# Reading an interface: a helical minibinder on a bacterial decarboxylase

Arg174 is the most distinctive residue of this site. It is a long, positively charged side chain beside a loop (Cys135, Ala136, Thr137), and a binder can approach it with backbone, charge or both. The target is the bacterial enzyme 2-oxo-4-hydroxy-4-carboxy-5-ureidoimidazoline decarboxylase, which acts in the breakdown of uric acid.

Target sequence: MTSRPTDTDTTKASTIQALNALPESELRTQLRACCAANTWVEGMLAARPYADLADLHRQAENLWPSLSEADWLEAFDAHPQIGDINSLKAKYADTQATAGHEQAGASGASDDVLQRLKTQNEAYVARFGFIFIVCATGKSATEMLELLEARLPNTRAQEIDNAAREQAQITHLRLEKLL

The binder is a 94-residue minibinder made of helices.

Starting sequence: QSFLDFLIELIDMDPFEQHKRAEERIEELFEESPDLEELRRRLEEALERLKEAAEGYVEPEEGDEKEANRGFNRALNEFADALFAFLKERERQQ

Here is the predicted structure of the unmutated complex.
């Protein structure tokens, strides 16, 4: 009957007992929001009941490395490519060929980082076939750009492993927020 | 809060948090900047599409979980684009 819950009406479980008691469909949706690899989601459902938060994390951390590359890529594909701003293109396209010395003023450094993030994320996808995955906790936008540029010359095999490691950190943070 | 700081906040959030954070951000901005009517309308429309996409994420049609997720991500990116345009115009007017 609850056919139209709003996004603000999604209730987090407040304890491990509450999480274990969720209807399977609700827990599946919560788990998919943490990590979208279906094999991972179903494996976590099968591991219920969880003894405590540490057990929840242990199940997740044991399951994730056991998955195939295809399962990992499924998780990577679920992330948005944040920083793909079309208005940024429109703003800077006007300065390229029409003359005029006016460049971005006091905001130019921040716009430069954003433009580089967009360009280098596009290059990353073109090179590897999946988006750049990074856990943002504790990082500035400049640090993220530095990481992206440092990882861009890697081999695809290296980047699959790097992305999987970063996804695991994101999954951990998201699982923490379920409780 | 700068646009880049906002984007960084979103990266580790799941879709339930992302759309809620977007709504909070817009409420802050409209309280501070009641003008810019066309850009406000664009941003409000982008938020409404994001909220609709979030509903589809929670209750996808059978077998459409991935498309629901992609639809949410598109709506989130459209919101970020509208937010960027709003913030740049507000900055220009100051």
């Amino acid at each position: 009957m609850t056919s139209r819950p709003t996004d603000t009406d999604t209730t987090k479980a407040s304890t491990i007992q509450a999480l274990n008691a969720l209807p399977e469909s609700e827990l599946r949706t919560q788990l998919r929001a943490c990590c979208a690899a279906n094999t991972w989601v179903e494996g976590m459902l099968a591991a219920r009941p969880y003894a405590d938060l540490a057990d929840l994390h242990r199940q997740a951390e044991n399951l994730w490395p056991s998955l195939s590359e295809a399962d990992w890529l499924e998780a990577f594909d679920a992330h948005p490519q944040i920083g793909d701003i079309n208005s940024l293109k429109a703003k800077y396209a006007d300065t390229q060929a029409t003359a005029g010395h006016e460049q971005a003023g006091a905001s130019g450094a921040s716009d430069d980082v954003l433009q580089r993030l967009k360009t280098q994320n596009e290059a990353y996808v073109a090179r590897f076939g999946f988006i750049f995955i990074v856990c943002a906790t504790g990082k500035s936008a400049t640090e993220m750009l530095e990481l992206l540029e440092a990882r861009l010359p890697n081999t695809r095999a290296q980047e699959i492993d790097n992305a999987a490691r970063e996804q695991a950190q994101i999954t951990h943070l998201r699982l923490e927020k379920l409780l | 809060q700068s646009f880049l700081d906002f984007l960084i906040e979103l990266i580790d959030m799941d879709p339930f948090e992302q759309h809620k954070r977007a709504e909070e951000r817009i409420e802050e901005l409209f309280e501070e900047s009641p003008d810019l009517e066309e850009l406000r309308r664009r941003l409000e429309e982008a938020l409404e599409r994001l909220k609709e996409a979030a509903e589809g994420y929670v209750e996808p049609e059978e077998g459409d979980e991935k498309e629901a997720n992609r639809g949410f991500n598109r709506a989130l990116n459209e919101f970020a684009d509208a937010l960027f345009a709003f913030l740049k115009e507000r900055e220009r007017q100051q």

In the starting model, the binder's helix 1 lays Phe3, Leu4, Leu7, Ile8 and Ile11 against nonpolar target residues. The loop after it, residues 12 to 14, meets Arg174. Helix 4 runs past the target's Ala78, Pro80, Asn86 to Leu88, and Asp111. Structures here are modelled, and whether a mutation strengthens, weakens or preserves binding is likewise judged by computation, not by experiment. Each mutant below is built on the running best and compared with it.

## Glu17 to Gln, Glu55 to Arg, Ala80 to Leu, Phe84 to Tyr

This mutant ranks better than the starting design, so all four mutations are carried forward. In helix 2, Glu17 forms a salt bridge with the target's Lys177; Gln17 still touches Lys177 but has no charge to pair with it. In helix 4, Phe84 sits against Ile85, Ser87, Leu88 and Leu114. Tyr84 keeps all four neighbors and adds a hydrogen bond to Asp111, which may help, since tyrosine is both aromatic and polar. Residue 80 only grazes Ile85 before and after, and residue 55 has no steady target contact. The gain cannot be assigned to any one mutation.

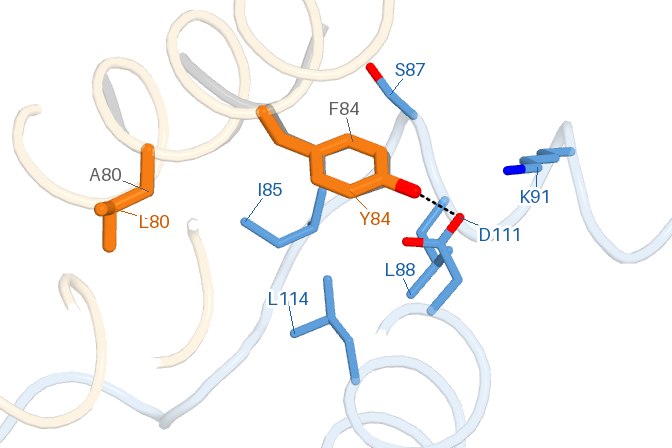
Close-up of Phe84 to Tyr and Ala80 to Leu, with old side chains gray, new ones orange, and the target's Ile85, Ser87, Leu88, Lys91, Asp111 and Leu114 blue. Each close-up shows one of several predicted models, with close polar atoms joined by dashes; the description keeps to bonds found in a majority of the models.

## Phe3 to Trp, Leu4 to Gln, Gln17 to Leu, Glu65 to Asp

Predicted binding is greatly reduced, and the running best stands. In it, helix 1 places Phe3 on Ile85 and Leu114, and Leu4 among Ser110, Val113, Leu114 and Ala141. Gln17 touches Lys177, and Glu65 in helix 4 touches Arg32. The mutant's complex is not modelled reliably, so its new contacts cannot be read. Polar glutamine is probably a poor replacement for leucine in so nonpolar a spot, though the other three mutations may share the blame.

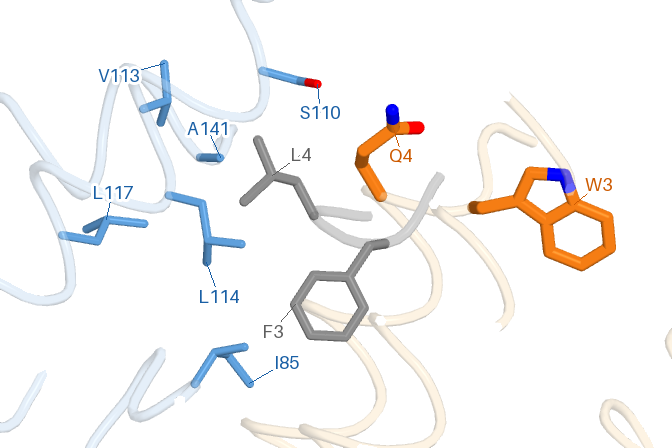
Close-up of Leu4 to Gln and Phe3 to Trp, laid onto the earlier design's pose, near the target's Ile85, Ser110, Val113, Leu114, Leu117 and Ala141.

## Ile8 to Tyr, Arg42 to Ile, Asn69 to Val, Tyr84 to Arg

The prediction puts this mutant far behind, and none of its mutations is kept. Arg84 forms a salt bridge with Asp111 and still touches Leu114, but the contacts with Ile85, Ser87 and Leu88 are gone. Val69 rests on Ala78 without the hydrogen bond that Asn69's side chain makes to that residue's backbone. Tyr8 actually reaches more residues than Ile8 did, adding Ile82, Leu117 and Ala136 to Ala141 and Met144, and Ile42 picks up Tyr92. One inference is that charge at position 84 does not make up for a lost aromatic ring, but the mutations are not separated.

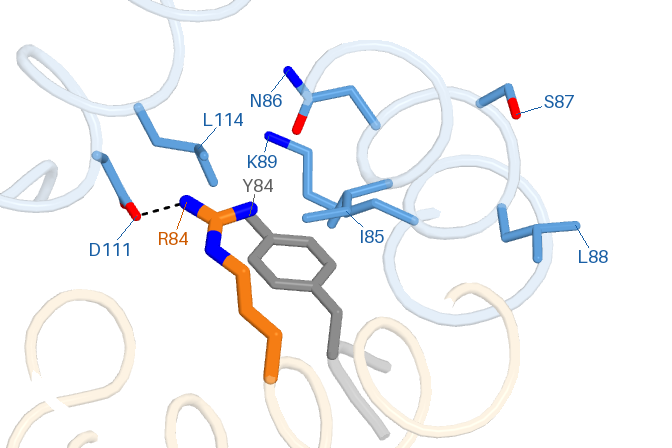
Close-up of Tyr84 to Arg near the target's Ile85, Asn86, Ser87, Leu88, Lys89, Asp111 and Leu114.

## Leu7 to Phe, Asp12 to Glu

Together these are predicted to be very harmful, and the running best is unchanged. Phe7 keeps Leu7's contact with Ile82 and adds Ile85. The larger change is in the loop. Asp12 touches Cys135, Ala136 and Leu173, its side chain hydrogen-bonds to Thr137 and to the backbone of Ala136 and Thr137, and its own backbone hydrogen-bonds to Arg174. Glu12 retains only Ala136, Thr137 and one hydrogen bond to Thr137's backbone. Glutamate has the same charge but is longer, so size probably matters here as well as charge.

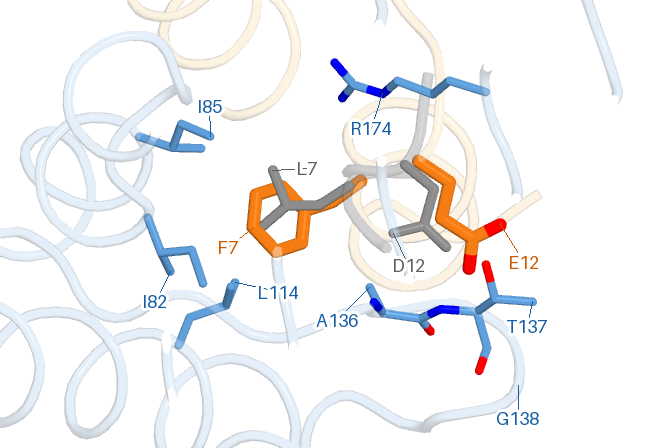
Close-up of Asp12 to Glu and Leu7 to Phe near the target's Ile82, Ile85, Leu114, Ala136, Thr137, Gly138 and Arg174.

## Asp14 to Thr, Lys66 to Arg

Predicted binding is essentially unchanged, and the running best stays in place. Thr14 touches Ala33 and Arg174 just as Asp14 does. In helix 4, Lys66 pairs with the target's Glu74, while Arg66 pairs with Asp77 instead. Both side chains at 66 are positively charged, so a trade of one acidic partner for another may explain the even result.

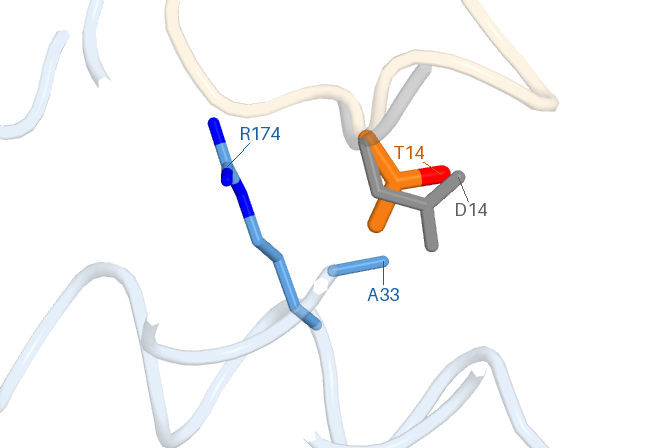
Close-up of Asp14 to Thr near the target's Ala33 and Arg174.

## Asp12 to Leu, Met13 to Glu, Asn73 to Met, Lys88 to Glu

This mutant ranks far worse and is set aside. No trustworthy model of the complex emerges, so only the contacts at risk can be named: Asp12's hydrogen bonds around Ala136 and Thr137, Met13's backbone hydrogen bond to Arg174, Asn73's side-chain bond to the backbone of Ala78, and Lys88's salt bridge with Asp111. Glu88 would put a negative charge near a negative Asp111, a likely source of repulsion, but four mutations at once leave the cause open.

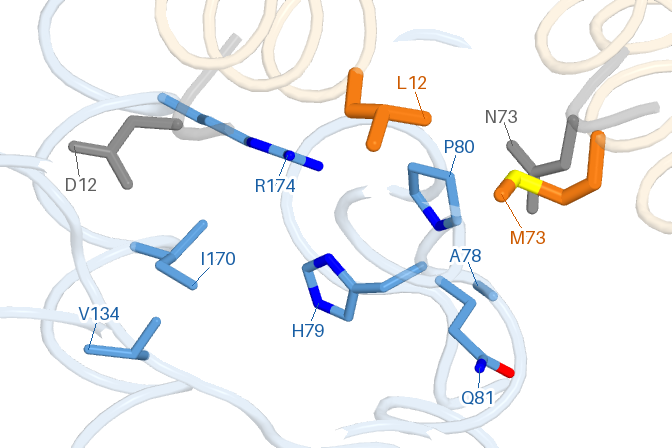
Close-up of Asp12 to Leu and Asn73 to Met, laid onto the earlier design's pose, near the target's Ala78, His79, Pro80, Gln81, Val134, Ile170 and Arg174.

## Leu7 to Gln, Pro15 to Lys

The pair comes out far behind in the prediction, and the running best remains. Leu7 rests on Ile82, while Pro15, at the start of helix 2, is only marginally in touch with Ala33. The mutant's placement on the target is uncertain. Gln7 offers a polar group to a nonpolar neighbor, which plausibly hurts, but Lys15 cannot be excluded.

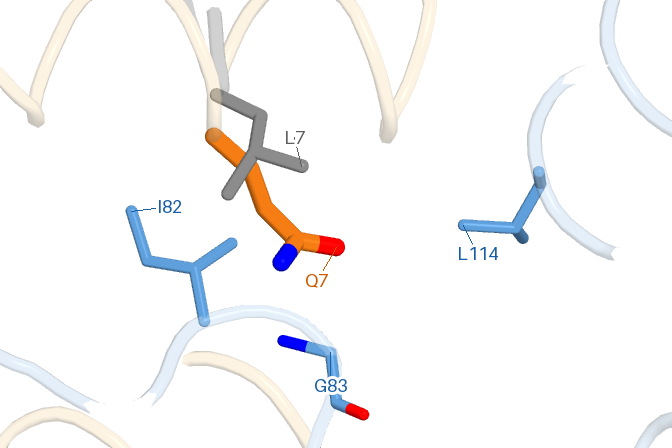
Close-up of Leu7 to Gln near the target's Ile82, Gly83 and Leu114.

## Ile11 to Leu, Phe16 to His

These mutations are together predicted to be very harmful, and neither is adopted. Leu11 touches the same Ile82 and Ala136 as Ile11. Phe16 in helix 2 rests on Ala33, whereas His16 has no steady target contact. The loss of that nonpolar contact is the visible difference, though it looks small beside so large a drop.

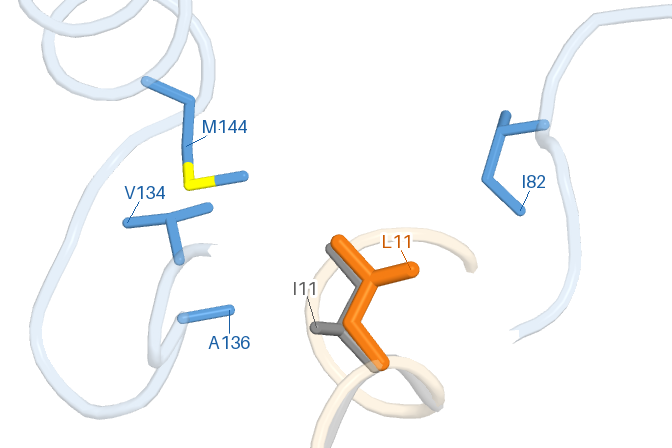
Close-up of Ile11 to Leu near the target's Ile82, Val134, Ala136 and Met144.

## Ile8 to Asn, Lys88 to Thr

Predicted binding falls sharply, so the running best holds. Ile8 sits on Ala141 and Met144, and Lys88 forms its salt bridge with Asp111 despite having the like-charged Lys91 close by. The model of the mutant is too unsure to show what replaces them. Asparagine is polar where isoleucine is greasy, and threonine has no charge for Asp111; either loss could contribute.

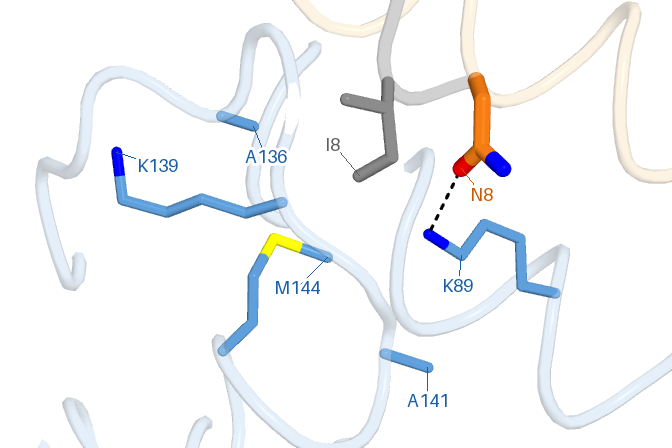
Close-up of Ile8 to Asn near the target's Lys89, Ala136, Lys139, Ala141 and Met144.

## Asp14 to Thr, Tyr84 to Phe

The prediction finds this mutant about level with the running best, which is retained. Thr14 again keeps Ala33 and Arg174. Phe84 loses the hydrogen bond to Asp111, yet stays on Ile85, Ser87, Leu88 and Leu114 and adds Tyr92. The shared aromatic ring probably matters more at this position than the hydroxyl.

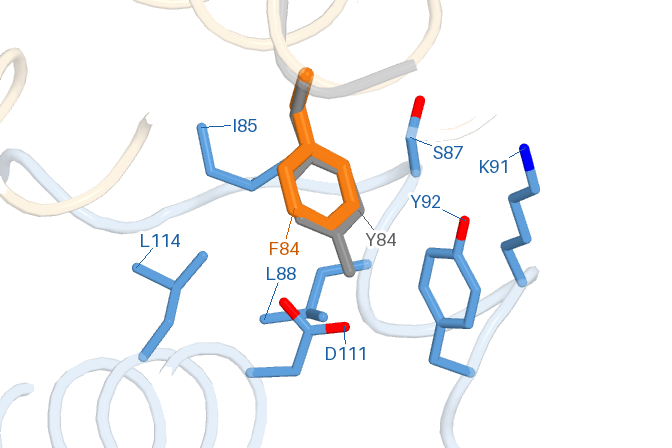
Close-up of Tyr84 to Phe near the target's Ile85, Ser87, Leu88, Lys91, Tyr92, Asp111 and Leu114.

## Ile11 to Pro, Asp14 to Thr, Tyr57 to Phe, Asp81 to Ala

This mutant ranks worse, and the running best is kept. Pro11 still touches Ile82 and Ala136, and Thr14 holds its usual contacts. Phe57 in helix 3 touches Thr29, Arg32 and Ala33 but gives up the side-chain hydrogen bond to Ala33's backbone. Asp81 hydrogen-bonds to Ser87 and to the backbone of Asn86 and Ser87; Ala81 has only Leu88. The nonpolar side chains at 57 and 81 cannot form those bonds, a plausible cost, although Pro11 may also matter.

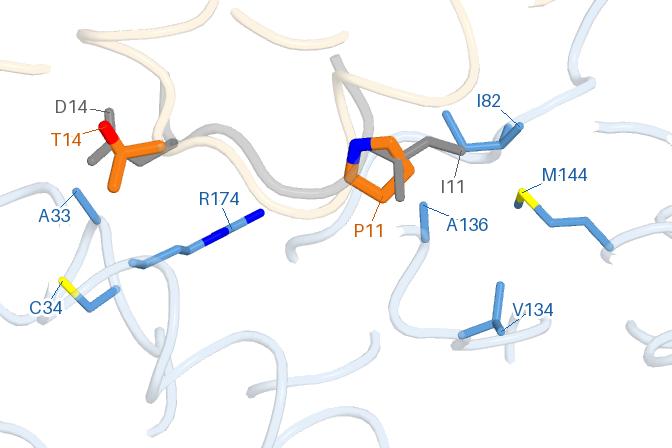
Close-up of Ile11 to Pro and Asp14 to Thr near the target's Ala33, Cys34, Ile82, Val134, Ala136, Met144 and Arg174.

## Asp12 to His, Tyr84 to Trp

The mutant is predicted to bind far less well, and the running best stands. Its complex cannot be modelled with confidence. His12 lacks aspartate's carboxylate, which serves the hydrogen bonds at Ala136 and Thr137, and that is a reasonable suspect. Trp84 is aromatic but bulkier than tyrosine, and its share is unknown.

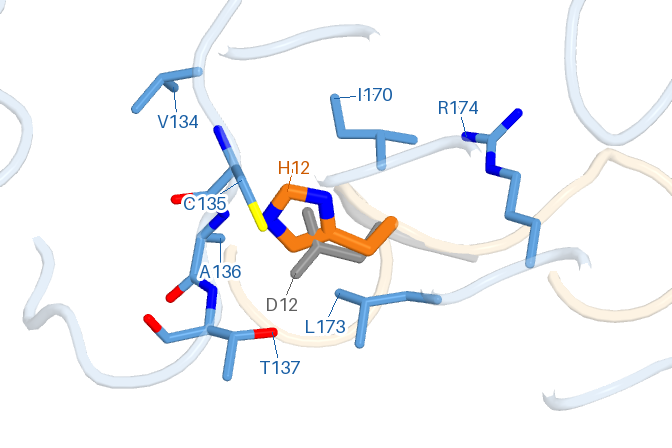
Close-up of Asp12 to His, laid onto the earlier design's pose, near the target's Val134, Cys135, Ala136, Thr137, Ile170, Leu173 and Arg174.

## Asn69 to Ser, Leu80 to Gly

This pair ranks far worse and is dropped. Ser69 still touches Ala78 but loses the hydrogen bond to its backbone, and Gly80 loses Leu80's faint contact with Ile85. The whole binder also shifts: Phe3 leaves Ile85 and Leu114, and Leu4 leaves Ser110. Glycine makes helices more flexible, which may contribute to the shift, but Ser69 is not ruled out.

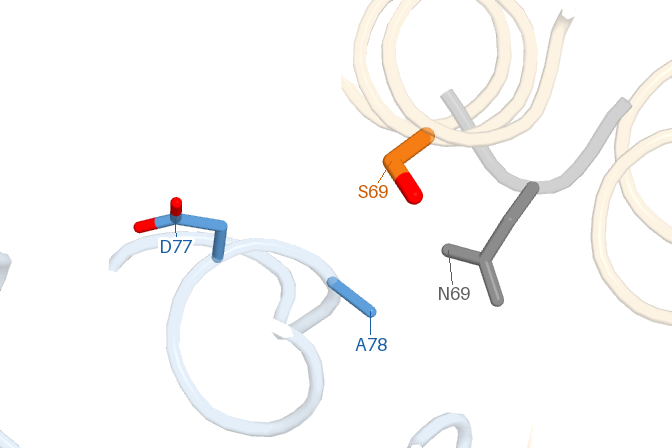
Close-up of Asn69 to Ser near the target's Asp77 and Ala78.

## Asp14 to Thr, Ala85 to Val

The mutant comes out ahead in the prediction, and both mutations join the running best. Thr14 once more matches Asp14's contacts with Ala33 and Arg174. Val85, in helix 4, makes slight contact with Ser87 where Ala85 had nothing steady. These small differences do not really explain the gain.

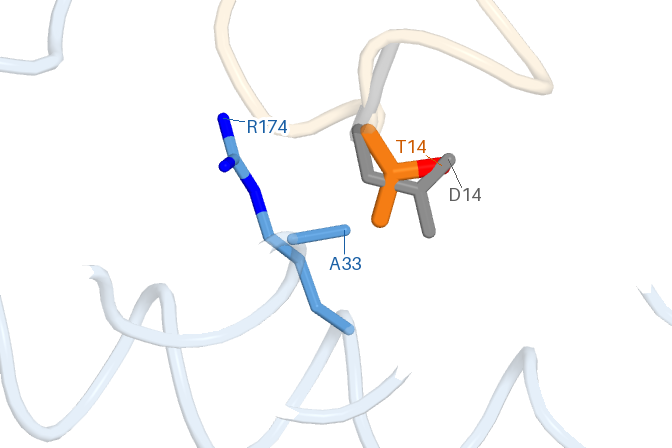
Close-up of Asp14 to Thr near the target's Ala33 and Arg174.

## Ile26 to Ala, Lys66 to Arg

Predicted binding is improved, and both mutations are carried forward. The contacts give no reason. Residue 26 in helix 2 has no steady target contact in either form, and Arg66 loses Lys66's salt bridge with Glu74 without a lasting replacement.

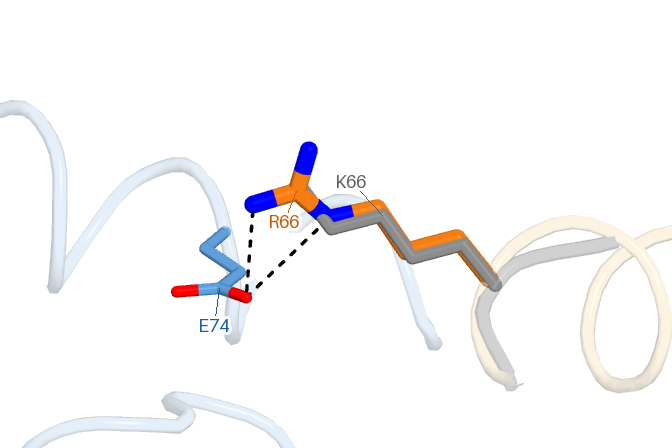
Close-up of Lys66 to Arg near the target's Glu74.

## Phe16 to Met, Arg42 to Val, Leu76 to Phe, Lys88 to Arg

Taken together, these mutations are predicted to be harmless but no improvement, so the running best is not replaced. Met16 keeps Ala33 but loses Thr29 and Gln30. Phe76 sits more firmly on Pro80 than Leu76 does, and Val42 has no steady contact. Arg88 preserves both the hydrogen bond to Ser107 and the salt bridge with Asp111, as its matching positive charge would suggest.

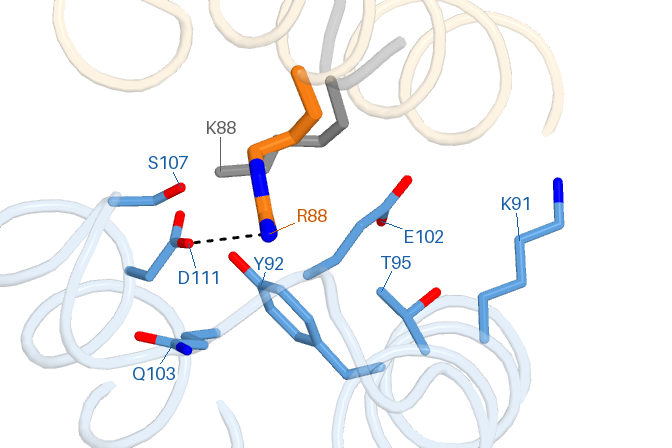
Close-up of Lys88 to Arg near the target's Lys91, Tyr92, Thr95, Glu102, Gln103, Ser107 and Asp111.

## The overall best

The best design carries Asp14 to Thr, Glu17 to Gln, Ile26 to Ala, Glu55 to Arg, Lys66 to Arg, Ala80 to Leu, Phe84 to Tyr and Ala85 to Val. It is predicted to be far better than the starting design.

Final sequence: QSFLDFLIELIDMTPFQQHKRAEERAEELFEESPDLEELRRRLEEALERLKEAARGYVEPEEGDEREANRGFNRALNEFLDALYVFLKERERQQ

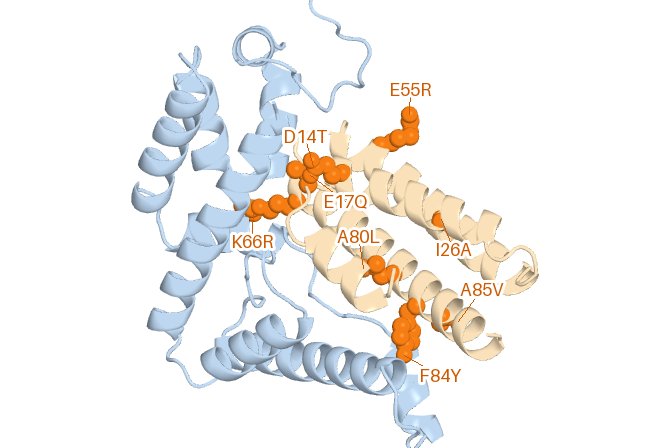
The whole final complex, with the target pale blue, the binder pale orange, and the side chains that differ from the start as orange spheres.

## What this target wants from a binder

The predictions favor a nonpolar helix 1. Phe3, Leu4, Leu7, Ile8 and Ile11 face Ile82, Ile85, Leu114, Ala141 and Met144, and every mutant that alters one of them ranks worse, even when the newcomer is nonpolar. Polar replacements at 4, 7 and 8 are best avoided, though none was tested alone.

In the loop, they favor aspartate at 12. Glutamate, leucine and histidine all appear in far weaker mutants, each with other mutations. Position 14 is more forgiving: threonine makes the same contacts as aspartate.

Helix 4 calls for more varied chemistry. Position 84 suits an aromatic ring, either tyrosine or phenylalanine; arginine, and perhaps bulky tryptophan, look unwise. Position 88 suits a positive charge facing Asp111. Asn69, Asn73 and Asp81 supply side-chain hydrogen bonds to the target's backbone, and mutants that replace them fall behind, though always in company. In helix 3, Tyr57 plays a similar part, with the same doubt.

Some of the gains arrive with residues that barely meet the target, such as 26, 55 and 85. The contacts do not say why, so those mutations are better treated as observations than as rules.